Our target was a tetratricopeptide repeat protein from Planctomycetaceae. The site lay mostly along its helices, where hydrophobic side chains were interspersed with charged ones.

The target sequence: MAAEDQIYDEALKLKEAGDIEAAVAKWFEGIELNPNHAITHSALAVHLHRLGRKEEAVKHAKRVTEIEPNDAFSFTQLSVICQRCGLIPEAEEAMARAHMISGHRH

The starting binder, a nanobody: QVQLVESGGGLVQAGGSLRLSCAASGRTSSIVIMGWFRQAPGKEREFVAAIIWEEGITYYADSVKGRFTISRDNAKNTVYLQMNSLKPEDTAVYYCAAAVILYRFGTREGYHYWGQGTQVTVSS

A model of the two together, with the target as the first chain:
């Protein structure tokens, strides 16, 4: 189990204990260790939005699409985060991209 | 801290319908997506459908599109899978799953909580 996966799990336990601020801080430690750890960027996107840090949430959701550009689900996630942050044109663009990728996966 | 309990499985003839339910309890406010997976004998557990909790956006595996519908009841913290036009190939144990992040939710890797499963058997 890689060190960034262990850090991810520790952060998830902090989140489950109700301490979202501590969980986010721990997930940032994981990103410092591995800037390409897609699941940690996904967790940050969700939880930074819950903390009201909307611009950062979108940044991390975008990062997942860069790490996994052929995964329709990474663009769906970006669309959801953008929509929650009030970025409607960006949400529509990301969803259209997700549908294009899904169409090629027939 | 989240428990998932499936119900509604059973034996049904090909062409028939069945409705599965999955009730979530515990710290359900952290759930961002719920889904259904299935596992046939000798096969890996495979994605069936998912619903993003707040937005109600749904996703389906190609093999079930047009026949299965995932939905939710916000007041009951419950997700449903309406399965129509059932085929013998749909025979499997169906598992409810839930996650607190939106990551690879077309795979089991994307989910943190799992139910014990409910058997669906479709006879020819």
């Amino acid at each position: 189990m890689a060190a960034e996966d262990q850090i991810y799990d520790e952060a998830l336990k902090l989140k489950e204990a109700g301490d979202i601020e501590a969980a986010v801080a721990k997930w940032f430690e994981g990103i410092e260790l591995n800037p390409n750890h897609a699941i940690t960027h996904s967790a940050l996107a969700v939880h930074l939005h819950r903390l009201g840090r909307k611009e950062e949430a979108v940044k991390h959701a975008k990062r997942v699409t860069e790490i996994e550009p052929n995964d329709a689900f990474s663009f769906t996630q970006l669309s959801v985060i953008c929509q929650r942050c009030g970025l409607i044109p960006e949400a529509e663009e990301a969803m259209a991209r997700a549908h294009m990728i899904s169409g090629h996966r027939h | 801290q989240v428990q998932l309990v499936e119900s509604g499985g059973g034996l049904v003839q090909a062409g028939g319908s069945l409705r599965l339910s999955c009730a979530a309890s515990g710290r359900t406010s952290s759930i961002v997506i719920m889904g259904w997976f299935r596992q046939a004998p000798g096969k890996e557990r495979e994605f069936v459908a998912a619903i993003i909790w707040e937005e109600g956006i749904t996703y389906y595996a190609d093999s079930v599109k047009g026949r299965f519908t995932i939905s939710r009841d916000n007041a009951k913290n419950t997700v449903y899978l309406q399965m129509n036009s059932l085929k013998p190939e749909d025979t499997a144990v169906y598992y409810c799953a839930a996650a607190v992040i939106l990551y690879r939710f077309g795979t089991r890797e994307g989910y943190h909580y799992w139910g014990q499963g409910t058997q669906v058997t479709v006879s020819s």

All the structures and outcomes here came from computer prediction, with nothing measured at the bench. Numbering ran sequentially along each chain, without an antibody scheme.

The binder's CDR3 loop initially supplied most of the interface, reaching from target Ile39 to Phe73 and Val80, with help from CDR1 and CDR2. A script made each variant by mutating the best design so far, which I'll call the incumbent.

The first variant changed leucine 102 to glutamate in CDR3, where the leucine had rested against target Gln77 and Val80. The calculation strongly disfavored it. No reliable binding arrangement emerged, probably because burying a charge beside a valine meant giving up water for little in return.

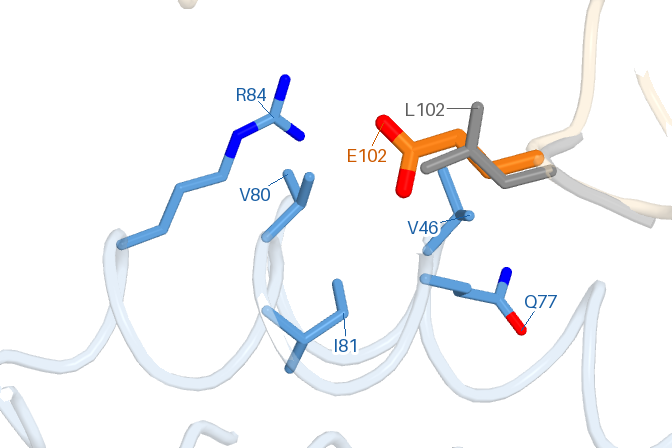
Leucine 102 to glutamate, with the old side chain gray, the new one orange, and target residues including Gln77 and Val80 blue. The close-ups each come from a single predicted structure, whose polar contacts are dashed; a bond that most other predictions lack is treated as absent in the text.

Next came histidine 112 to arginine, at a CDR3 position that only grazed target Tyr8 and Leu12. The calculation had no real preference, and the incumbent stayed. Arginine lay against target Leu12 and formed a salt bridge with Glu16, but these contacts brought no evident advantage.

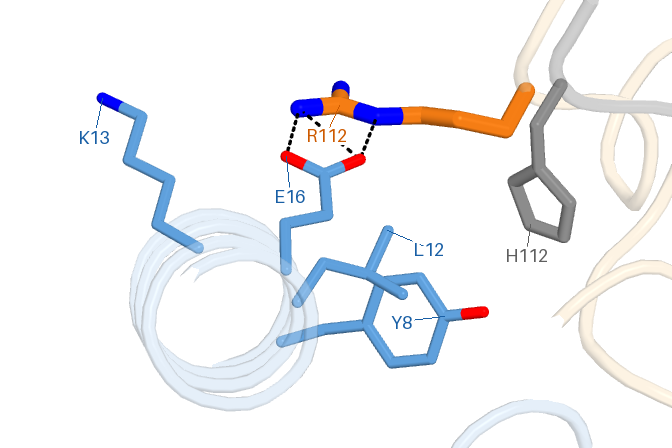
Histidine 112 to arginine, near target Tyr8, Leu12 and Glu16.

Also in CDR3, valine 100 to aspartate replaced a side chain in faint contact with target Leu12, Lys15, Val46 and His47. This variant was favored and became the incumbent. The aspartate formed a salt bridge with target Lys15, an attraction that apparently outweighed repulsion from neighboring Glu16.

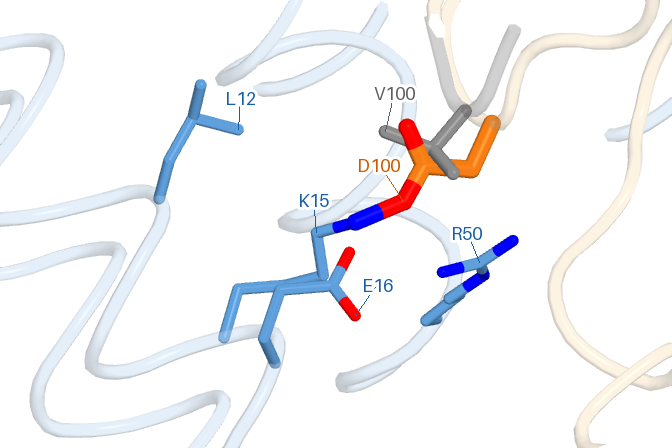
Valine 100 to aspartate, with target Leu12, Lys15, Glu16 and Arg50.

Isoleucine 101 to alanine was then paired with tyrosine 103 to proline, both in CDR3. The isoleucine had touched target Ile39 and Ala43, while the tyrosine covered target Ala38, Ile39 and Ser42 and hydrogen-bonded to Glu68. The pair was heavily disfavored, and the binder could not be placed with confidence. Lost hydrophobic bulk or proline's constraint on the backbone could have been responsible.

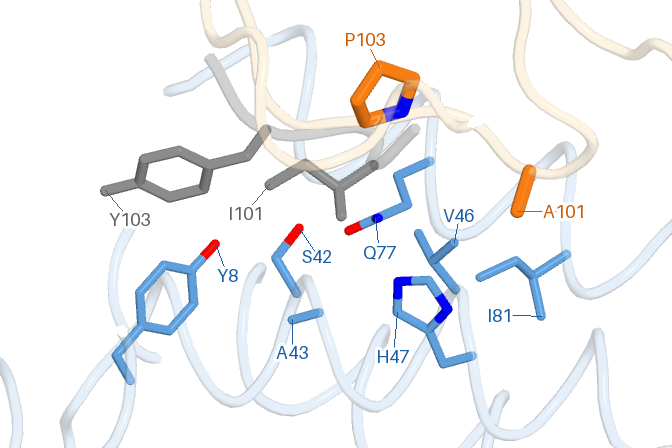
Isoleucine 101 to alanine and tyrosine 103 to proline, near target Ser42, Ala43 and Val46.

Another variant combined glutamate 55 to serine in CDR2 with leucine 102 to valine. The glutamate had a salt bridge to target Arg84; the leucine touched target Val80 and Gln77, with a backbone hydrogen bond to the latter. The calculation strongly disfavored the combination and found no dependable placement. Removing the charge, shortening the hydrophobic side chain, or both may have undermined it.

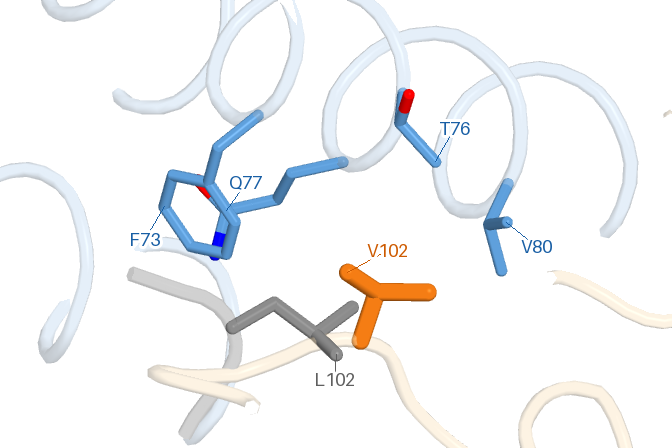
Leucine 102 to valine, among target Phe73, Thr76, Gln77 and Val80.

Leucine 102 to methionine came with phenylalanine 105 to tyrosine. Here the leucine met target Gln77 and Val80, and the phenylalanine, also in CDR3, met target Phe73 and Thr76. The calculation favored this variant, and both mutations were carried forward. Methionine reached target Phe73 as well as Gln77 and Val80, while tyrosine kept only the contact with Phe73. Elsewhere, binder Ile52 joined that ring and binder Asp100 paired with target Arg50, although binder Tyr103 lost its hydrogen bond. Flexible methionine may have fitted the surface better, but neither mutation was tested alone.

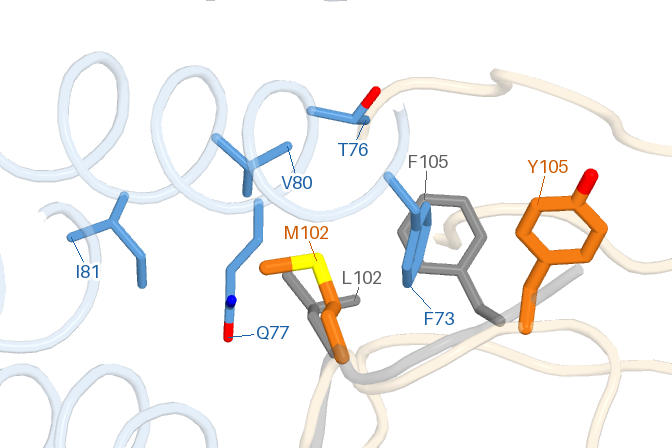
Leucine 102 to methionine and phenylalanine 105 to tyrosine, with target Phe73, Gln77 and Val80.

The next pair was arginine 27 to tyrosine in CDR1 and tyrosine 103 to histidine. The arginine had skimmed target Lys15, Glu16 and Gly18, while the original tyrosine sat against target Ala38, Ile39 and Ser42. This was sharply disfavored. The binder adopted a different orientation, its Tyr27 without a lasting partner and its His103 just brushing target Phe73. Losing the larger ring at 103 was a plausible cause, though not an isolated one.

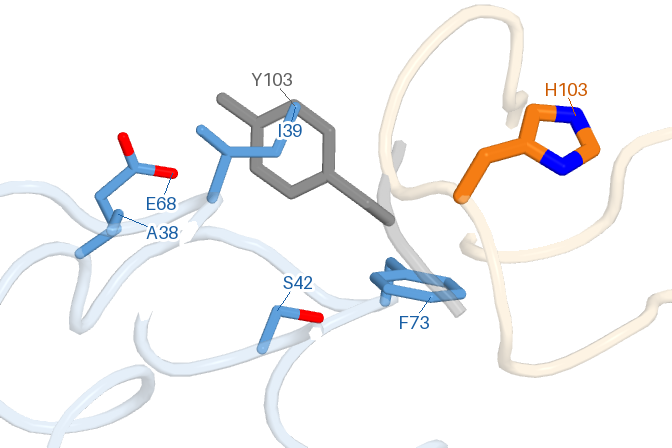
Tyrosine 103 to histidine, with target Ala38, Ile39, Ser42, Glu68 and Phe73.

In CDR1, valine 32 to glutamate altered a residue that scarcely reached target Val46 and Arg84. The mutation was favored, giving a new incumbent. Glutamate settled against target Val46 and made salt bridges to Arg50 and Arg84, suggesting that its length and charge suited this basic patch. Binder Asp100 gave up its bridge to target Arg50, while binder Arg27, Ser30 and Tyr103 gained hydrogen bonds.

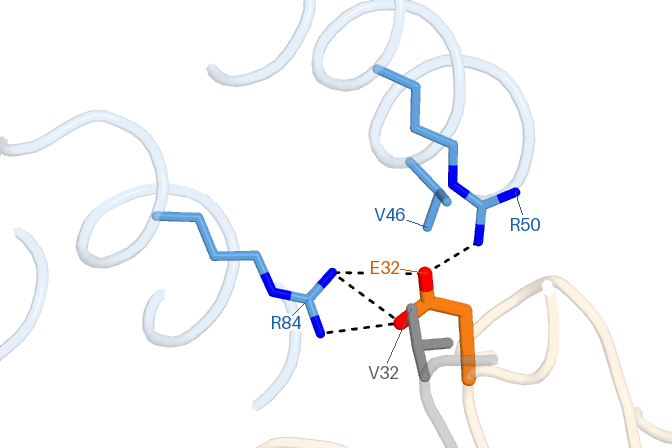
Valine 32 to glutamate, beside target Val46, Arg50 and Arg84.

Glutamate 55 to aspartate shortened a side chain that now touched target Val80 and paired with Arg84. The calculation disfavored it. Aspartate kept those interactions, so the local contacts did not explain the result. Binder Ile33 did lose contact with target Phe73, perhaps reflecting a small shift to accommodate the shorter reach.

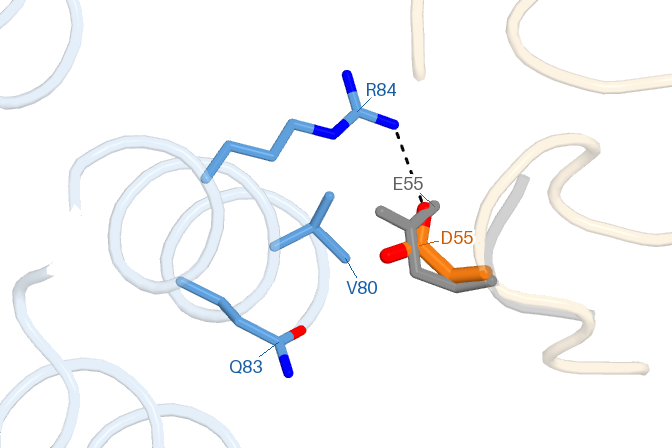
Glutamate 55 to aspartate, near target Val80, Gln83 and Arg84.

Serine 30 to threonine in CDR1 was tried alongside isoleucine 57 to valine in CDR2. The serine had a backbone hydrogen bond to target Arg50, and the isoleucine lightly touched target Thr76, Val80 and Met95. Together they were disfavored. Threonine preserved the bond, whereas valine had no consistent contact. Those light touches may have mattered, though threonine could also have carried a cost.

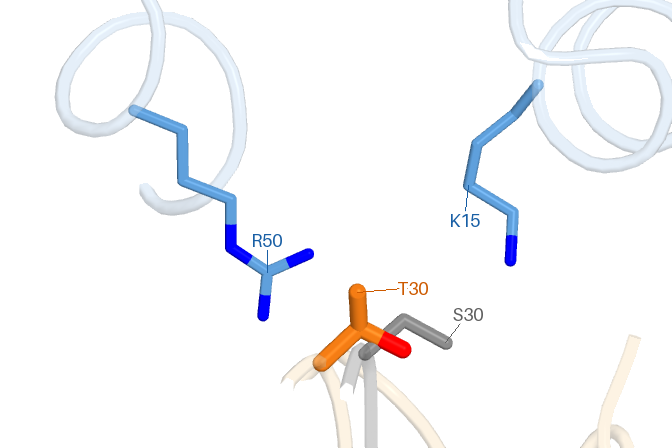
Serine 30 to threonine, with target Lys15 and Arg50.

Then came arginine 104 to glycine, at a CDR3 residue that formed a salt bridge with target Glu68. The calculation strongly disfavored the mutation and yielded no convincing complex. Glycine removed the charge pairing and probably also loosened the loop that presented the neighboring aromatic rings.

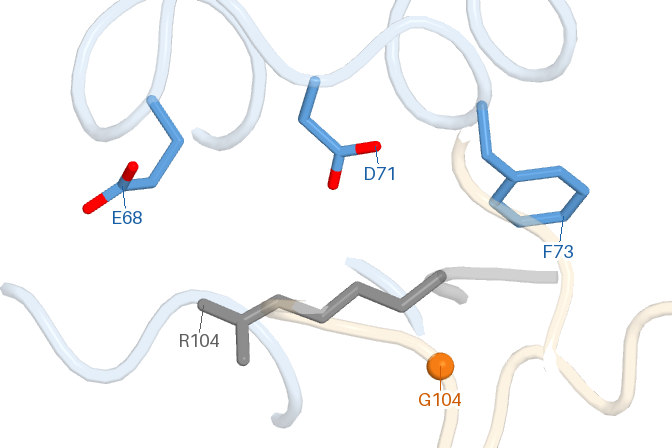
Arginine 104 to glycine, near target Glu68, Asp71 and Phe73.

Isoleucine 57 to arginine revisited the CDR2 residue that brushed target Thr76, Val80 and Met95. It was disfavored by a wide margin. Arginine lay against target Met95, and binder His112 gained a hydrogen bond to target Tyr8, but binder Tyr59 lost its bond to target Thr76. A long, charged side chain may have been poorly suited to this largely nonpolar spot.

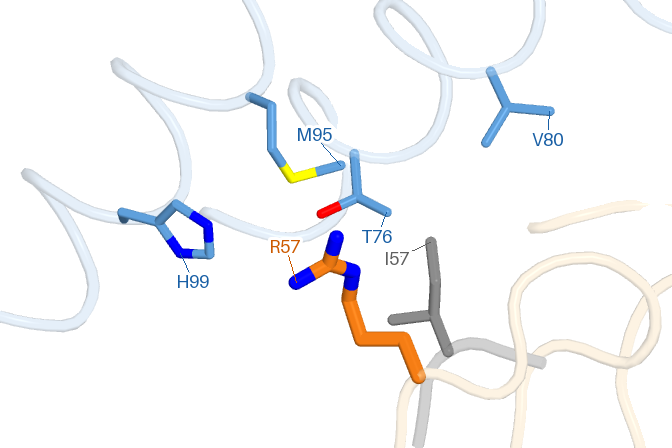
Isoleucine 57 to arginine, with target Thr76, Val80, Met95 and His99.

With tyrosine 105 to glutamate, an acid replaced the ring resting on target Phe73. The calculation heavily disfavored this variant. The binder docked differently, and the glutamate found no stable partner. Presumably, a small charged group could not substitute for ring-to-ring packing.

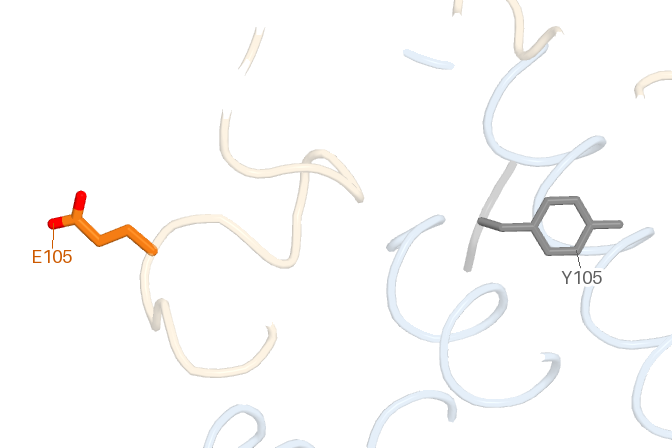
Tyrosine 105 to glutamate, with the old binder overlaid on the new placement and no target residue close enough to draw.

Isoleucine 57 to valine returned, now with tyrosine 59 to phenylalanine, also in CDR2. The isoleucine had grazed target Thr76, Val80 and Met95; the tyrosine touched target Phe73 and hydrogen-bonded to Thr76. This pairing was disfavored. Phenylalanine contacted target Phe73 and Thr76 without the hydrogen bond, valine again fell out of steady contact, and binder Ile33 left target Phe73. Either mutation could have contributed.

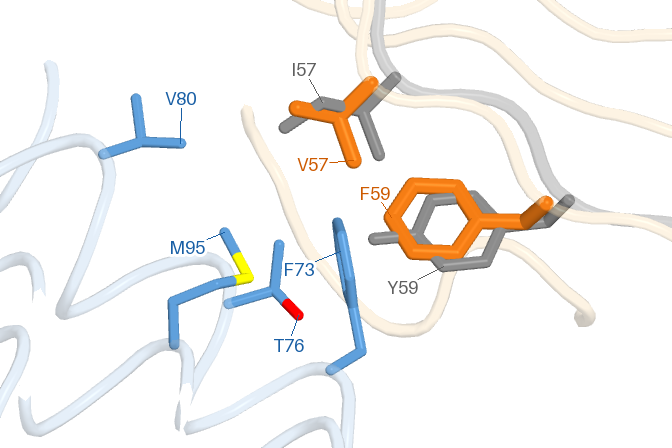
Isoleucine 57 to valine and tyrosine 59 to phenylalanine, near target Phe73, Thr76, Val80 and Met95.

Isoleucine 101 to tyrosine and tyrosine 105 to leucine came together. The former position had contacted target Ile39 and Ala43, the latter target Phe73. The result was strongly disfavored, even though the new tyrosine also reached target Tyr8, Ser42 and Val46, hydrogen-bonding to Tyr8. Leucine still touched target Phe73, but binder Ile33, Ile52 and Met102 all lost contact with it. Gains in one patch seemingly could not repay disruption of that cluster.

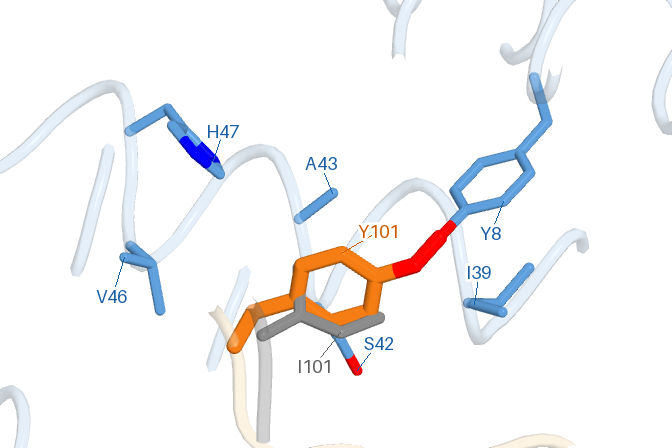
Isoleucine 101 to tyrosine, among target Tyr8, Ile39, Ser42, Ala43 and Val46.

Aspartate 100 to asparagine put an amide in place of the acid paired with target Lys15. The calculation disfavored the swap. Asparagine made only glancing contact with target Leu12, Lys15, Val46 and His47, and binder Ile33 and Tyr103 lost some packing. Since size hardly changed, the charge was probably what made a small polar residue useful here.

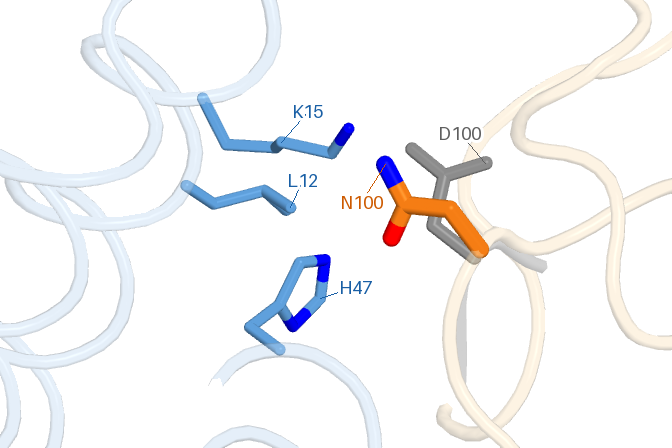
Aspartate 100 to asparagine, with target Leu12, Lys15 and His47.

Tyrosine 59 to tryptophan was combined with aspartate 100 to tyrosine, replacing a partner of target Phe73 and Thr76 and the acid bridged to target Lys15. The calculation was essentially indifferent, so the incumbent remained. Tryptophan touched the target's Phe73, Ser102 and His104, and the new tyrosine lay along target Lys15 and Glu16. Broader packing may have offset the lost polar interactions.

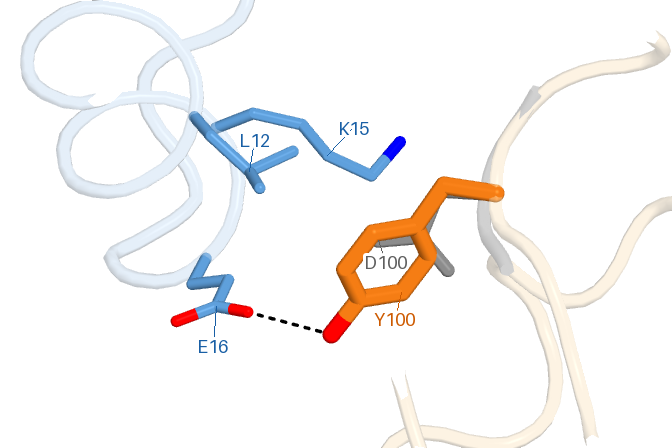
Aspartate 100 to tyrosine, beside target Leu12, Lys15 and Glu16.

Glutamate 55 to aspartate was also tried with tyrosine 103 to histidine. The glutamate had engaged target Val80 and Arg84, and the tyrosine target Ala38, Ile39, Ser42 and Glu68. This variant was strongly disfavored. In a changed orientation, aspartate merely skimmed target Gln83, and histidine target Phe73. Aspartate alone had cost less, and both variants carrying histidine here had moved, which pointed to binder Tyr103 as an anchor.

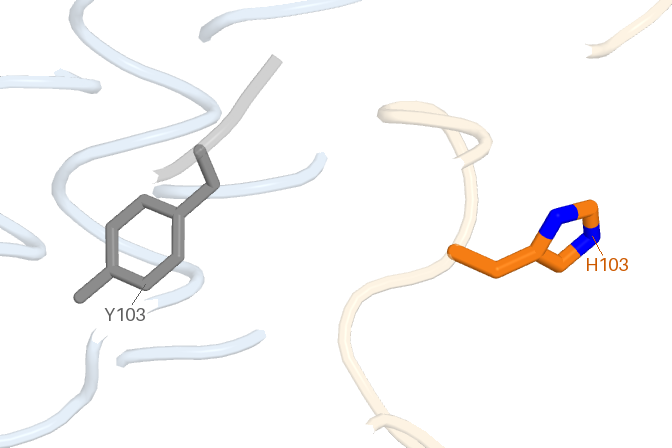
Tyrosine 103 to histidine, with the old binder superimposed on the new placement and no target residue near enough to show.

Histidine 112 to arginine was then joined by tyrosine 113 to histidine in CDR3. The original histidine by now rested on target Leu12, while the tyrosine touched and hydrogen-bonded to target Glu16. The calculation favored the pair, and it became the incumbent. Arginine kept the contact with target Leu12, while the new histidine hardly reached Glu16. Binder Met102 gained a backbone hydrogen bond to target Gln77 and binder Glu109 met target Ile39, though binder Tyr59 lost its hydrogen bond. These contacts offered no clear explanation, and the arginine alone had been neutral in an earlier background.

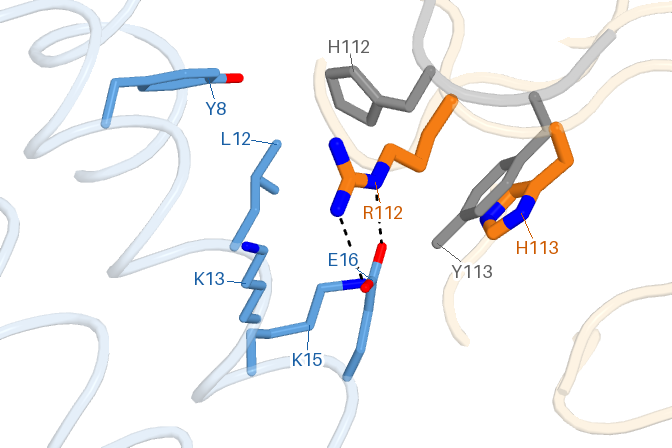
Histidine 112 to arginine and tyrosine 113 to histidine, near target Tyr8, Leu12, Lys15 and Glu16.

That variant was the best overall, strongly favored over the start and with a confidently predicted interface. It carried the new residues Glu32, Asp100, Met102, Tyr105, Arg112 and His113.

The final sequence: QVQLVESGGGLVQAGGSLRLSCAASGRTSSIEIMGWFRQAPGKEREFVAAIIWEEGITYYADSVKGRFTISRDNAKNTVYLQMNSLKPEDTAVYYCAAADIMYRYGTREGYRHWGQGTQVTVSS

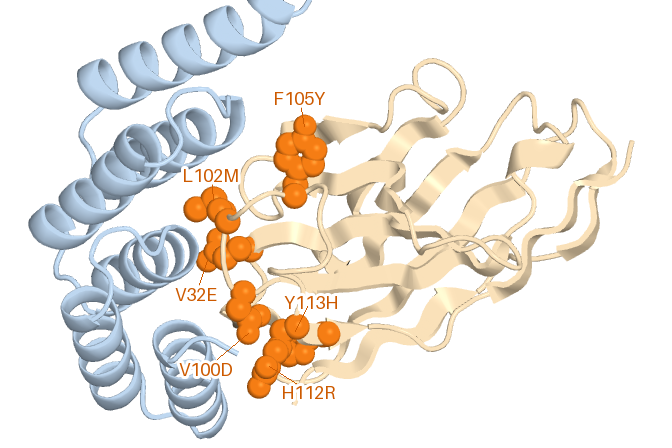
The whole final complex, with the target pale blue, the binder pale orange, and side chains that differ from the start as orange spheres.

So what did this target want from a binder? The predictions favored a hydrophobic and aromatic core in CDR3: Ile101 against target Ile39 and Ala43, methionine or leucine at 102 against target Gln77 and Val80, and Tyr103 spanning target Ile39 and Glu68. They also favored an aromatic ring at binder position 105, gathered around target Phe73 with binder Ile33, Ile52 and Tyr59.

Around that core, the predictions favored complementary charges: Glu32 facing target Arg50 and Arg84, glutamate over aspartate at 55 facing target Arg84, and Arg104 facing target Glu68. Beside target Lys15, aspartate at binder position 100 was preferred to valine or asparagine, although tyrosine was tolerated alongside tryptophan at 59.

The changes to avoid, by these calculations, were acids at binder positions 102 and 105, arginine at 57 and glycine at 104. Combinations that replaced Ile101 or Tyr103, or put valine at 57 or 102, were also disfavored. Extra contacts alone did not ensure better predicted binding, and every favored variant kept the core in place.